The target is an ASCH domain-containing protein.

Target sequence: MQELKLAEDIFDALEKGKTTTIRKGRRDIKLGNLLFESLETNRKEVVSVLNIHYCKLSNVYDGDLKNDGFKDHQDMWDQMKRFYPDLTLDDEVTTIKFVRNV

Starting minibinder sequence: GYSMKELIEMKKILVEKFKELLKNADSPKFNENAKEVMRFMQKIAFNDFDFSNLAFNFIVDFQKAKTRKERVKLVERVVKPTKAVIKKEQ

A model of the two together, with the target as the first chain:
């Protein structure tokens, strides 16, 4: 089963309706089950990946970044730069769209 | 997986499942019945990338809706795009 790590505060966002995660690079994530694991605890949740697409960070749709939990493009940049210090607006990102299991 | 012909047939079945949900929209089991239909929709979406965005948008909206009336309206609205996908693929 494919896995992604989440910081605990971002993991908490799943309970609040987070349906998208945006990751630097062209990630090899497939449709189907995806295991989220906390970086800090042993929290785990399986979600269903329904859609994946790739674009430059500068081209991320407003709907997608808001579904991740970002306020706007500036907020996404500020927060992602902390995780990826070498990040540029021309970097390719993977937008992973998922739903919590029904 | 599924062949293209099998996926088209599954989408036709999905349309009938949506219509049955709407026929029984007043049922106290509406939300339970809708969950079964969404699981079937996910099964299609896992095997059909072009369909996956329609499924994502519908399921997210359905889960965010706060009333049965809103959920019924979402089901009403998804029937036509689902039929359009089938027509395009045939």
């Amino acid at each position: 089963m494919q896995e992604l790590k989440l910081a605990e505060d971002i993991f908490d966002a799943l309970e609040k309706g987070k349906t998208t995660t945006i990751r630097k690079g062209r990630r090899d994530i497939k449709l189907g089950n995806l295991l989220f694991e906390s970086l800090e605890t042993n929290r785990k949740e399986v979600v269903s990946v329904l859609n994946i697409h790739y674009c430059k960070l500068s081209n991320v749709y407003d709907g997608d970044l808001k579904n991740d939990g970002f306020k706007d493009h500036q907020d996404m940049w500020d927060q992602m730069k902390r995780f990826y210090p070498d990040l540029t607006l021309d970097d390719e990102v993977t937008t992973i769209k998922f739903v919590r299991n029904v | 997986g599924y062949s293209m012909k099998e996926l088209i047939e599954m989408k036709k079945i999905l349309v009938e499942k949506f219509k049955e949900l709407l026929k029984n929209a007043d049922s106290p089991k509406f939300n339970e019945n809708a969950k079964e239909v969404m699981r079937f929709m996910q099964k299609i979406a896992f095997n059909d990338f072009d369909f996956s965005n329609l499924a994502f948008n519908f399921i997210v909206d359905f889960q965010k809706a706060k009333t049965r009336k809103e959920r019924v309206k979402l089901v009403e609205r998804v029937v036509k795009p689902t039929k359009a996908v089938i027509k395009k693929e045939q």

All structures and binding outcomes here are computed predictions, and none has been checked by experiment.

The first mutant is F49→D + I59→M, both in the binder's third helix. In the starting sequence, our working design for now, F49 rests against the target's I52 and I59 against its V99. Introducing the pair decreases predicted affinity, and the mutant cannot be placed reliably on the target. Trading an aromatic ring for a charge beside a hydrophobic residue is a plausible cause, though the more flexible methionine could also contribute.

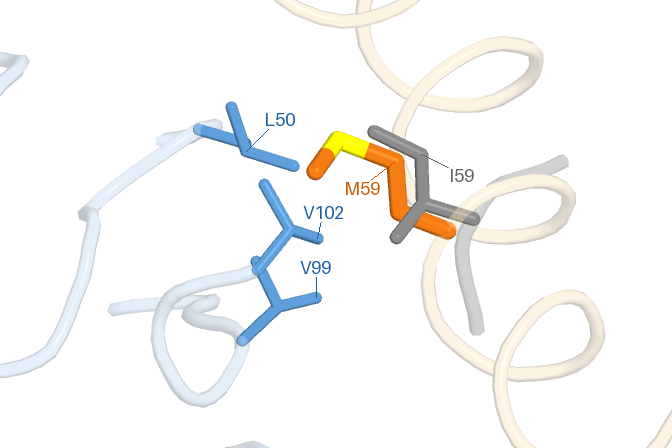
I59→M near target residues L50, V99 and V102, with the old side chain in gray, the new one in orange and the target's residues in blue. Here and below, any dashes link polar atoms that lie close in one sampled model; some don't hold up in repeat predictions, and the text doesn't count them.

Next is A45→L + S52→A. A45, in helix 2, just grazes the target's L31 and L50, while S52, in helix 3, hydrogen-bonds to the target's L50 backbone and N51. With these changes, the binder is expected to bind less avidly. No dependable complex emerges. Alanine lacks the hydroxyl that made those bonds, and leucine may crowd the interface, but the two effects can't be separated.

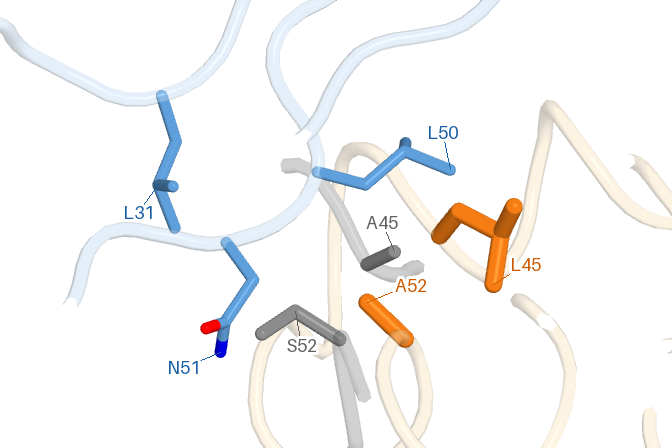
S52→A and A45→L beside target residues L31, L50 and N51.

A45→W changes only that alanine, at the fringe of the target's L31 and L50. It renders the binder less potent in the prediction, with no well-defined binding mode. My reading is that a light contact need not mean spare room, and that an indole ring is too bulky here.

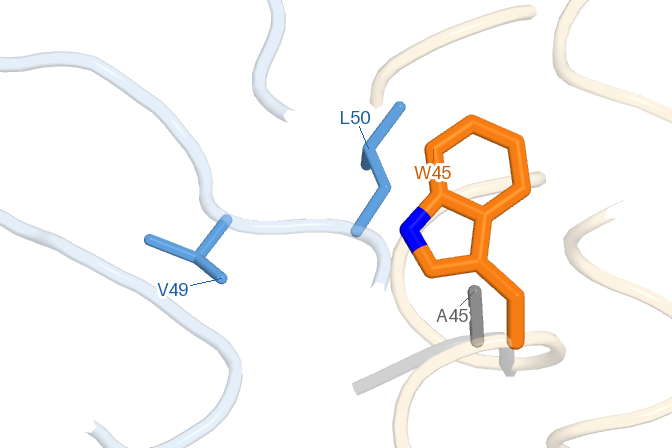
A45→W beside target residues V49 and L50.

M38→V replaces a helix 2 methionine that brushes the target's last residue, V102. This mutant is modelled as a compromised binder, and its position on the target is uncertain. So faint a contact hardly explains the loss, although valine's shorter reach and lower helix propensity might.

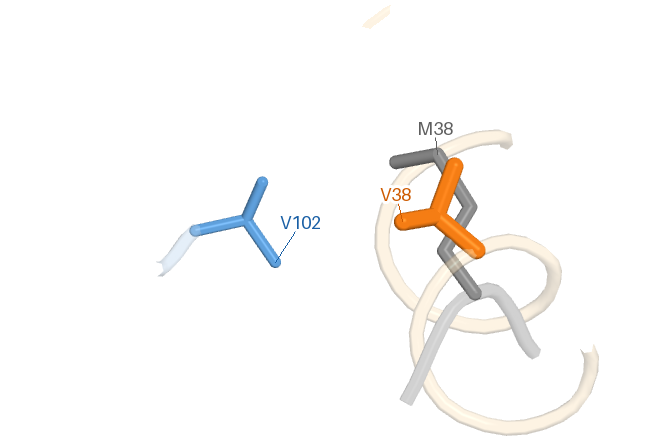
M38→V near the target's V102.

F49→L swaps the ring lying against the target's I52 for an aliphatic side chain. If the binder takes on this change, its engagement is predicted to be impaired. There is no trustworthy complex to inspect, but since leucine is also nonpolar, the position seems to need phenylalanine's size or flat shape as well.

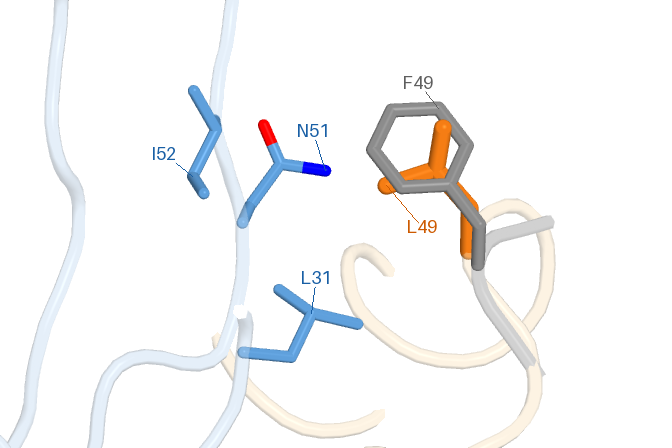
F49→L among target residues L31, N51 and I52.

F56→Y + K64→R alters two positions in helix 3. F56 sits among the target's T19, L50, K97, F98 and V99, all strand residues, while K64 only just reaches the target's N67. Introducing both changes greatly increases predicted affinity, and this mutant becomes the working design.

Y56 keeps the ring's packing and adds hydrogen bonds to the backbone and side chain of target T19. R64 hydrogen-bonds to the target's G17 backbone, T19 and N67. Tyrosine plausibly suits a nonpolar patch with a polar rim, and arginine's guanidinium can bridge several acceptors. Since the changes arrive together, the credit belongs to the pair.

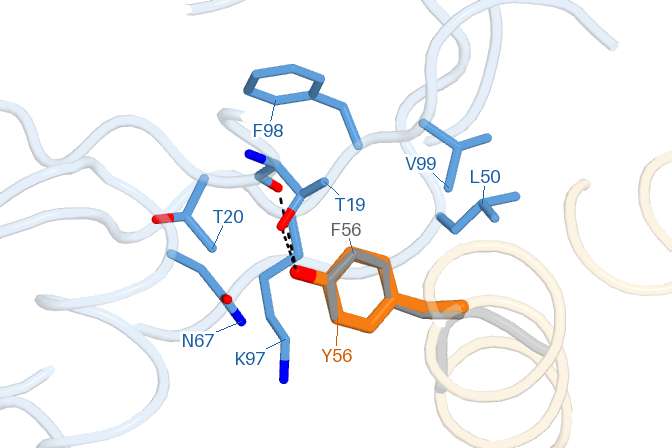
F56→Y surrounded by target residues T19, L50, K97, F98 and V99.

M38→V + F46→V shortens two side chains in helix 2. In the working design, M38 now leans on the target's V102, and F46 covers its G32, S48 and L50. With both valines, the binder is expected to bind far less avidly.

V38 still touches target V102, but V46 reaches only G32. The binder's Q42 picks up contacts with target V99 and N101, while its S52, Q63 and R64 lose hydrogen bonds to target N51, R100 and G17, respectively. Uncovering the patch under F46 probably hurts, but M38→V was already unfavorable alone.

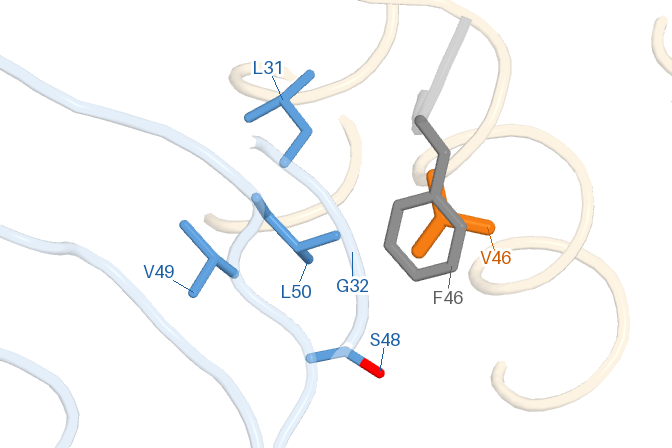
F46→V over target residues G32, S48 and L50.

S52→F + Q63→E changes two helix 3 residues that bond to the target's main chain, S52 at L50 and Q63 at R100. The serine also bonds to target N51. The pair renders the binder much less potent by prediction, and no convincing docked arrangement remains. Phenylalanine puts bulk where a small hydroxyl fitted, and glutamate cannot donate a hydrogen bond as glutamine can, so either could be responsible.

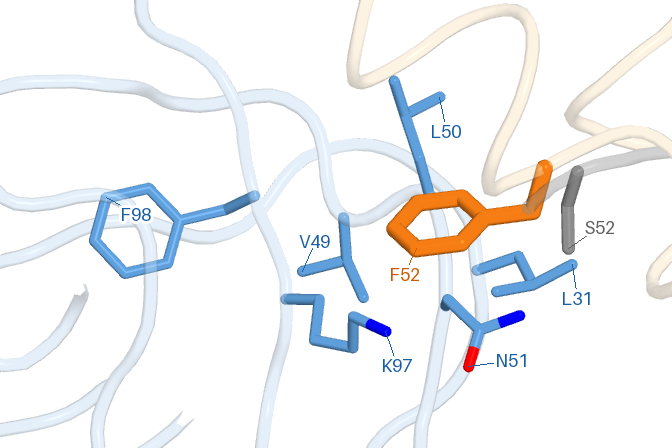
S52→F, laid onto the working design's pose, near target residues L31, L50 and N51.

F46→L + Y56→F replaces the ring over the target's G32, S48 and L50 and removes the hydroxyl that bonds to its T19. The mutant behaves as a poorer binder in the calculation. L46 touches target L31 and L50 but misses G32 and S48, and F56 keeps its packing without the hydrogen bonds. Each change gives something up, and both may contribute.

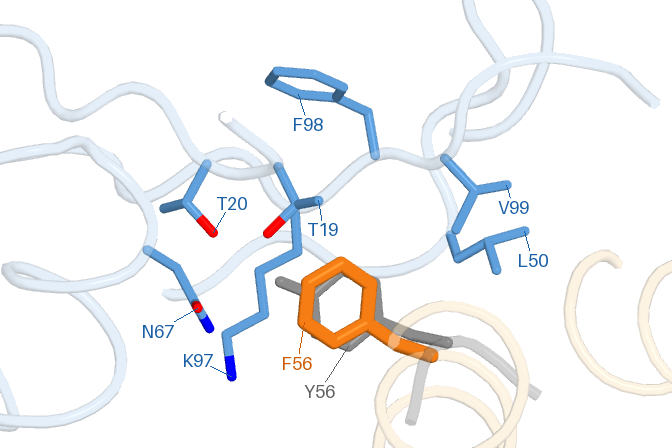
Y56→F among target residues T19, L50, K97, F98 and V99.

M38→R puts a charge where methionine meets the target's V102. If the binder takes on this change, its modelled engagement is impaired. R38 trades that packing for a hydrogen bond to the backbone of target R100. Meanwhile, the binder's Q63 loses its own bond to that backbone, and R64 loses those to target G17 and T19. The new bond apparently fails to repay what it disrupts.

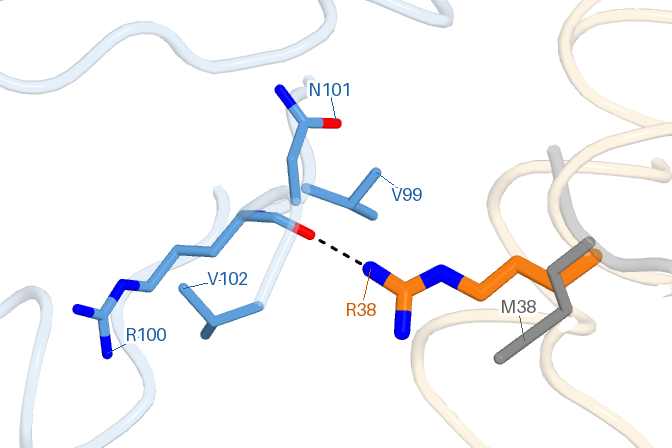
M38→R beside target residues V99, R100, N101 and V102.

Y56→E replaces the tyrosine that bonds to the target's T19 and nestles against its L50, K97, F98 and V99. Introducing glutamate sharply decreases predicted affinity and leaves no credible complex. The nearby lysine might look like a salt-bridge partner, but much of this patch is nonpolar, so losing the ring and burying a carboxylate probably costs far more than pairing could return.

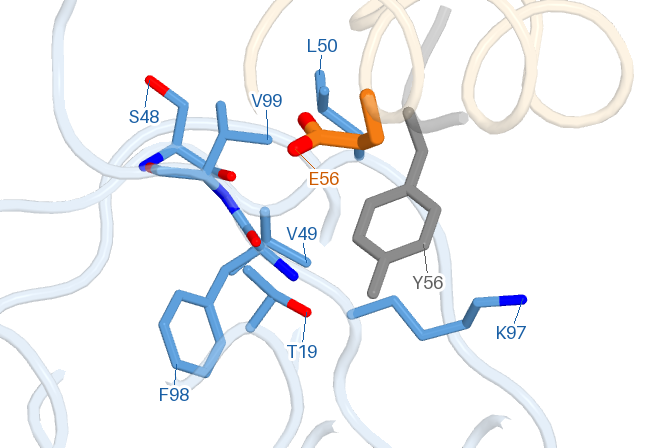
Y56→E, laid onto the working design's pose, among target residues T19, L50, K97, F98 and V99.

F46→S + Y56→T puts small hydroxyl-bearing residues in place of two rings, one over the target's G32, S48 and L50 and the other between its T19, L50 and K97 to V99. With these changes, the binder is predicted to bind far less avidly, and its placement is unresolved. Serine and threonine are presumably too short and polar to cover those surfaces, though their shares of the loss are unknown.

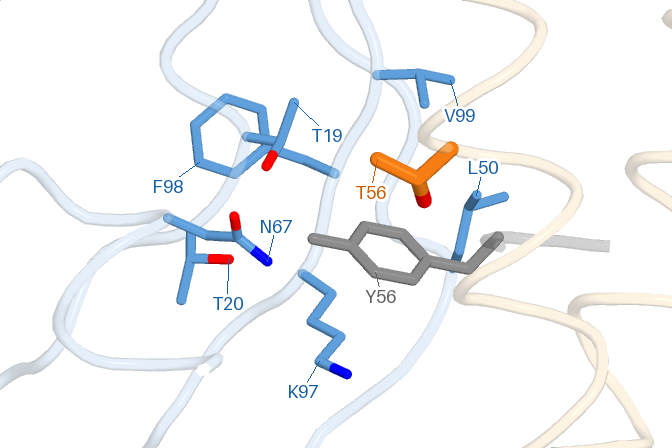
Y56→T with target residues T19, L50, K97, F98 and V99.

R64→N changes the residue that hydrogen-bonds to the target's G17 backbone, T19 and N67. It renders the binder less potent in the model. N64 makes no lasting contact with the target, and the binder's Q63 also loses its bond to the target's R100 backbone. Asparagine is a capable hydrogen bonder, so the likely problem is reach, perhaps along with the missing charge.

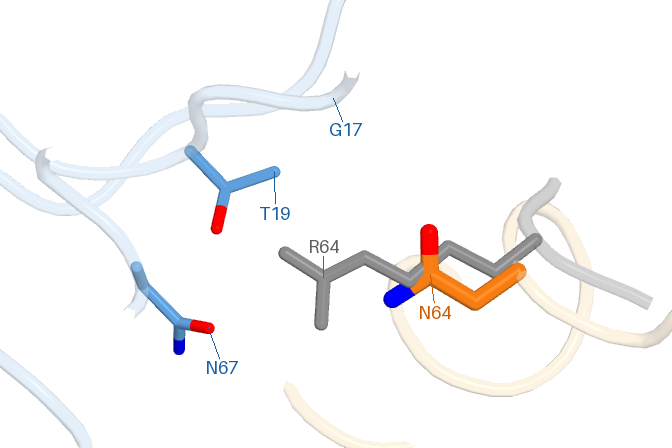
R64→N near target residues G17, T19 and N67.

N53→L makes a polar helix 3 position nonpolar, replacing an asparagine that hydrogen-bonds to the target's K97. This mutant is modelled as an improved binder and becomes the working design. L53 gives up the bond and lies against target N51 instead. A hydrogen bond to a flexible lysine may be worth little in competition with water, whereas leucine can bury surface and favors a helix more than asparagine does.

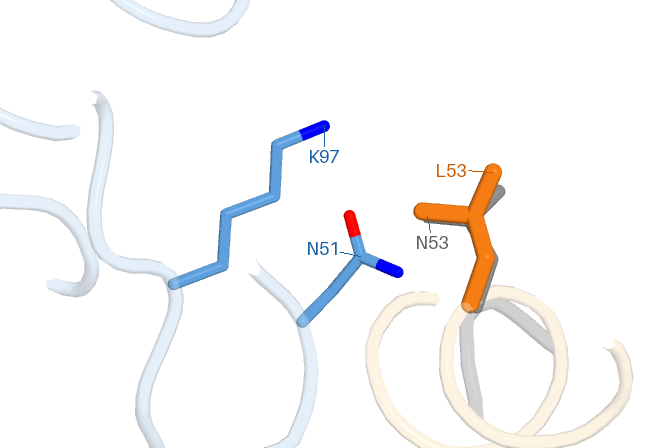
N53→L beside target residues N51 and K97.

Y56→H puts a different ring at the position that bonds to the target's T19 and contacts its L50, K97, F98 and V99. If the binder takes on histidine, its engagement is expected to be severely impaired. No reliable bound structure is found. Although aromatic and able to hydrogen-bond, histidine is smaller and more polar, and it probably can neither fill the patch nor reach as far as tyrosine's hydroxyl.

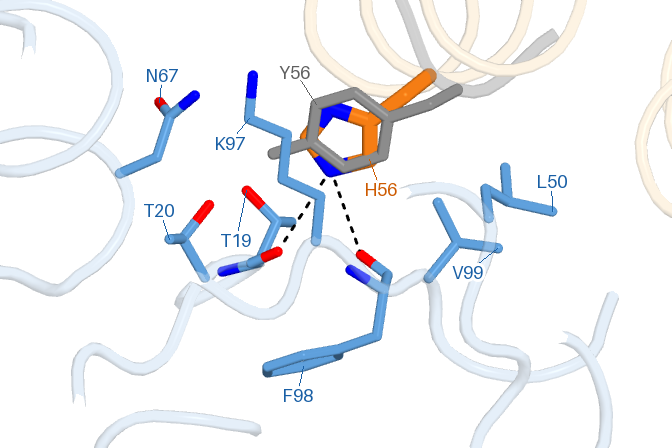
Y56→H among target residues T19, L50, K97, F98 and V99.

Q42→I changes a helix 2 glutamine that skims the target's S48, L50, V99 and V102. Introducing isoleucine increases predicted affinity, and the change is carried into the working design. I42 settles against target S48, while the binder's S52 gains packing with target L31 and loses its hydrogen bond to N51. A compact nonpolar side chain seems to fit this spot more snugly than a mobile amide.

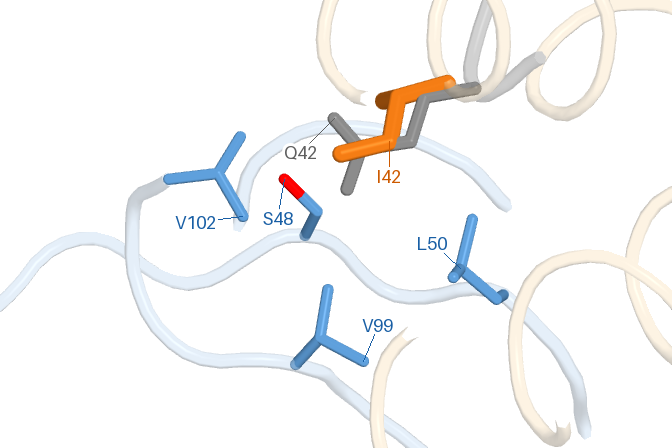
Q42→I near target residues S48, L50, V99 and V102.

F46→V comes alone this time, replacing a ring that now spans the target's G32, N33, S48 and L50. With valine there, the binder is expected to bind less avidly. V46 retains only target G32, and the binder's S52 loses its packing against target L31. Glycine and serine leave a shallow surface that a broad ring can probably cover much better than a short, branched side chain.

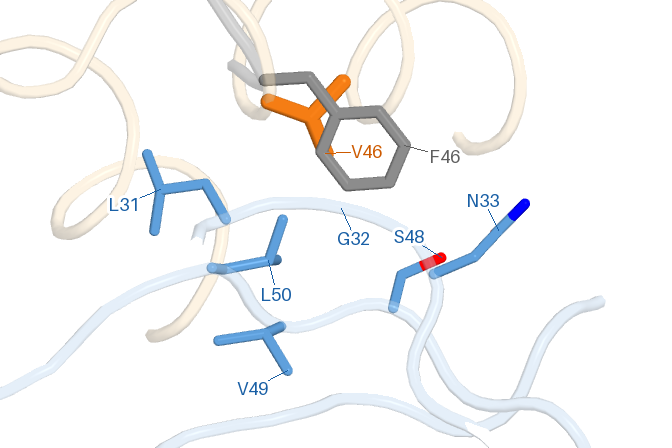
F46→V over target residues G32, N33, S48 and L50.

I59→Y enlarges the helix 3 residue that rests on the target's V99. It renders the binder far less potent by prediction. Y59 itself touches target T19, V99, R100 and V102 and hydrogen-bonds to the R100 backbone, and the binder's Y56 gains a bond to target T20. However, Y56 loses its packing against target V99, and R64 loses its bonds to target G17 and N67. The larger ring seems to win its contacts by unsettling more valuable ones nearby.

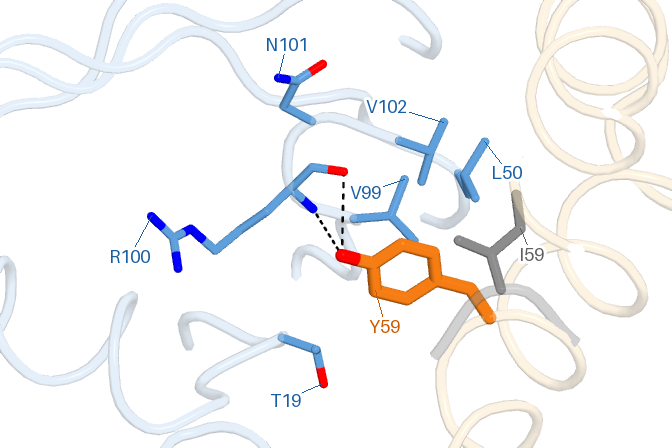
I59→Y among target residues T19, V99, R100 and V102.

The best design of the series carries Q42→I + N53→L + F56→Y + K64→R. It is predicted to bind far better than the start, and its interface is modelled with confidence.

Final sequence: GYSMKELIEMKKILVEKFKELLKNADSPKFNENAKEVMRFMIKIAFNDFDFSLLAYNFIVDFQRAKTRKERVKLVERVVKPTKAVIKKEQ

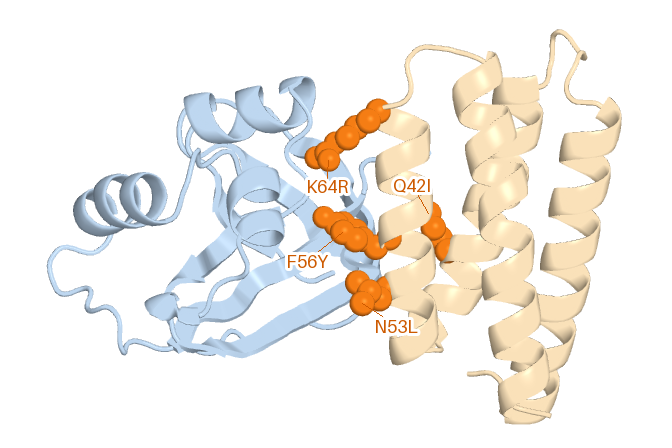
The whole final complex, with the target in pale blue, the binder in pale orange and the side chains that differ from the start as orange spheres.

For this target, the predictions favor an aromatic core presented by helices 2 and 3. Binder position 56 does best with tyrosine, which packs against the target's L50 and K97 to V99 while hydrogen-bonding to T19. Phenylalanine is preferred at 46, over target G32, N33, S48 and L50, and at 49, which lies against target L31 in the final model. Around these rings, medium-sized nonpolar residues fare well: the binder's M38, I42, L53 and I59 meet the target's V102, S48, N51 and V99, respectively.

The favored polar residues reach the target's backbone. A long donor, arginine, suits position 64, where it bonds to the main chain of target G17 and also to N67. The binder's S52 and Q63 bond to the main chain at target L50 and R100, although neither was changed alone.

The predictions argue against shrinking the aromatic residues, putting glutamate or histidine at 56, valine or arginine at 38, a short side chain at 64, or a large ring at 45 or 59. They also suggest judging any new contact by what it does to the rest of the interface.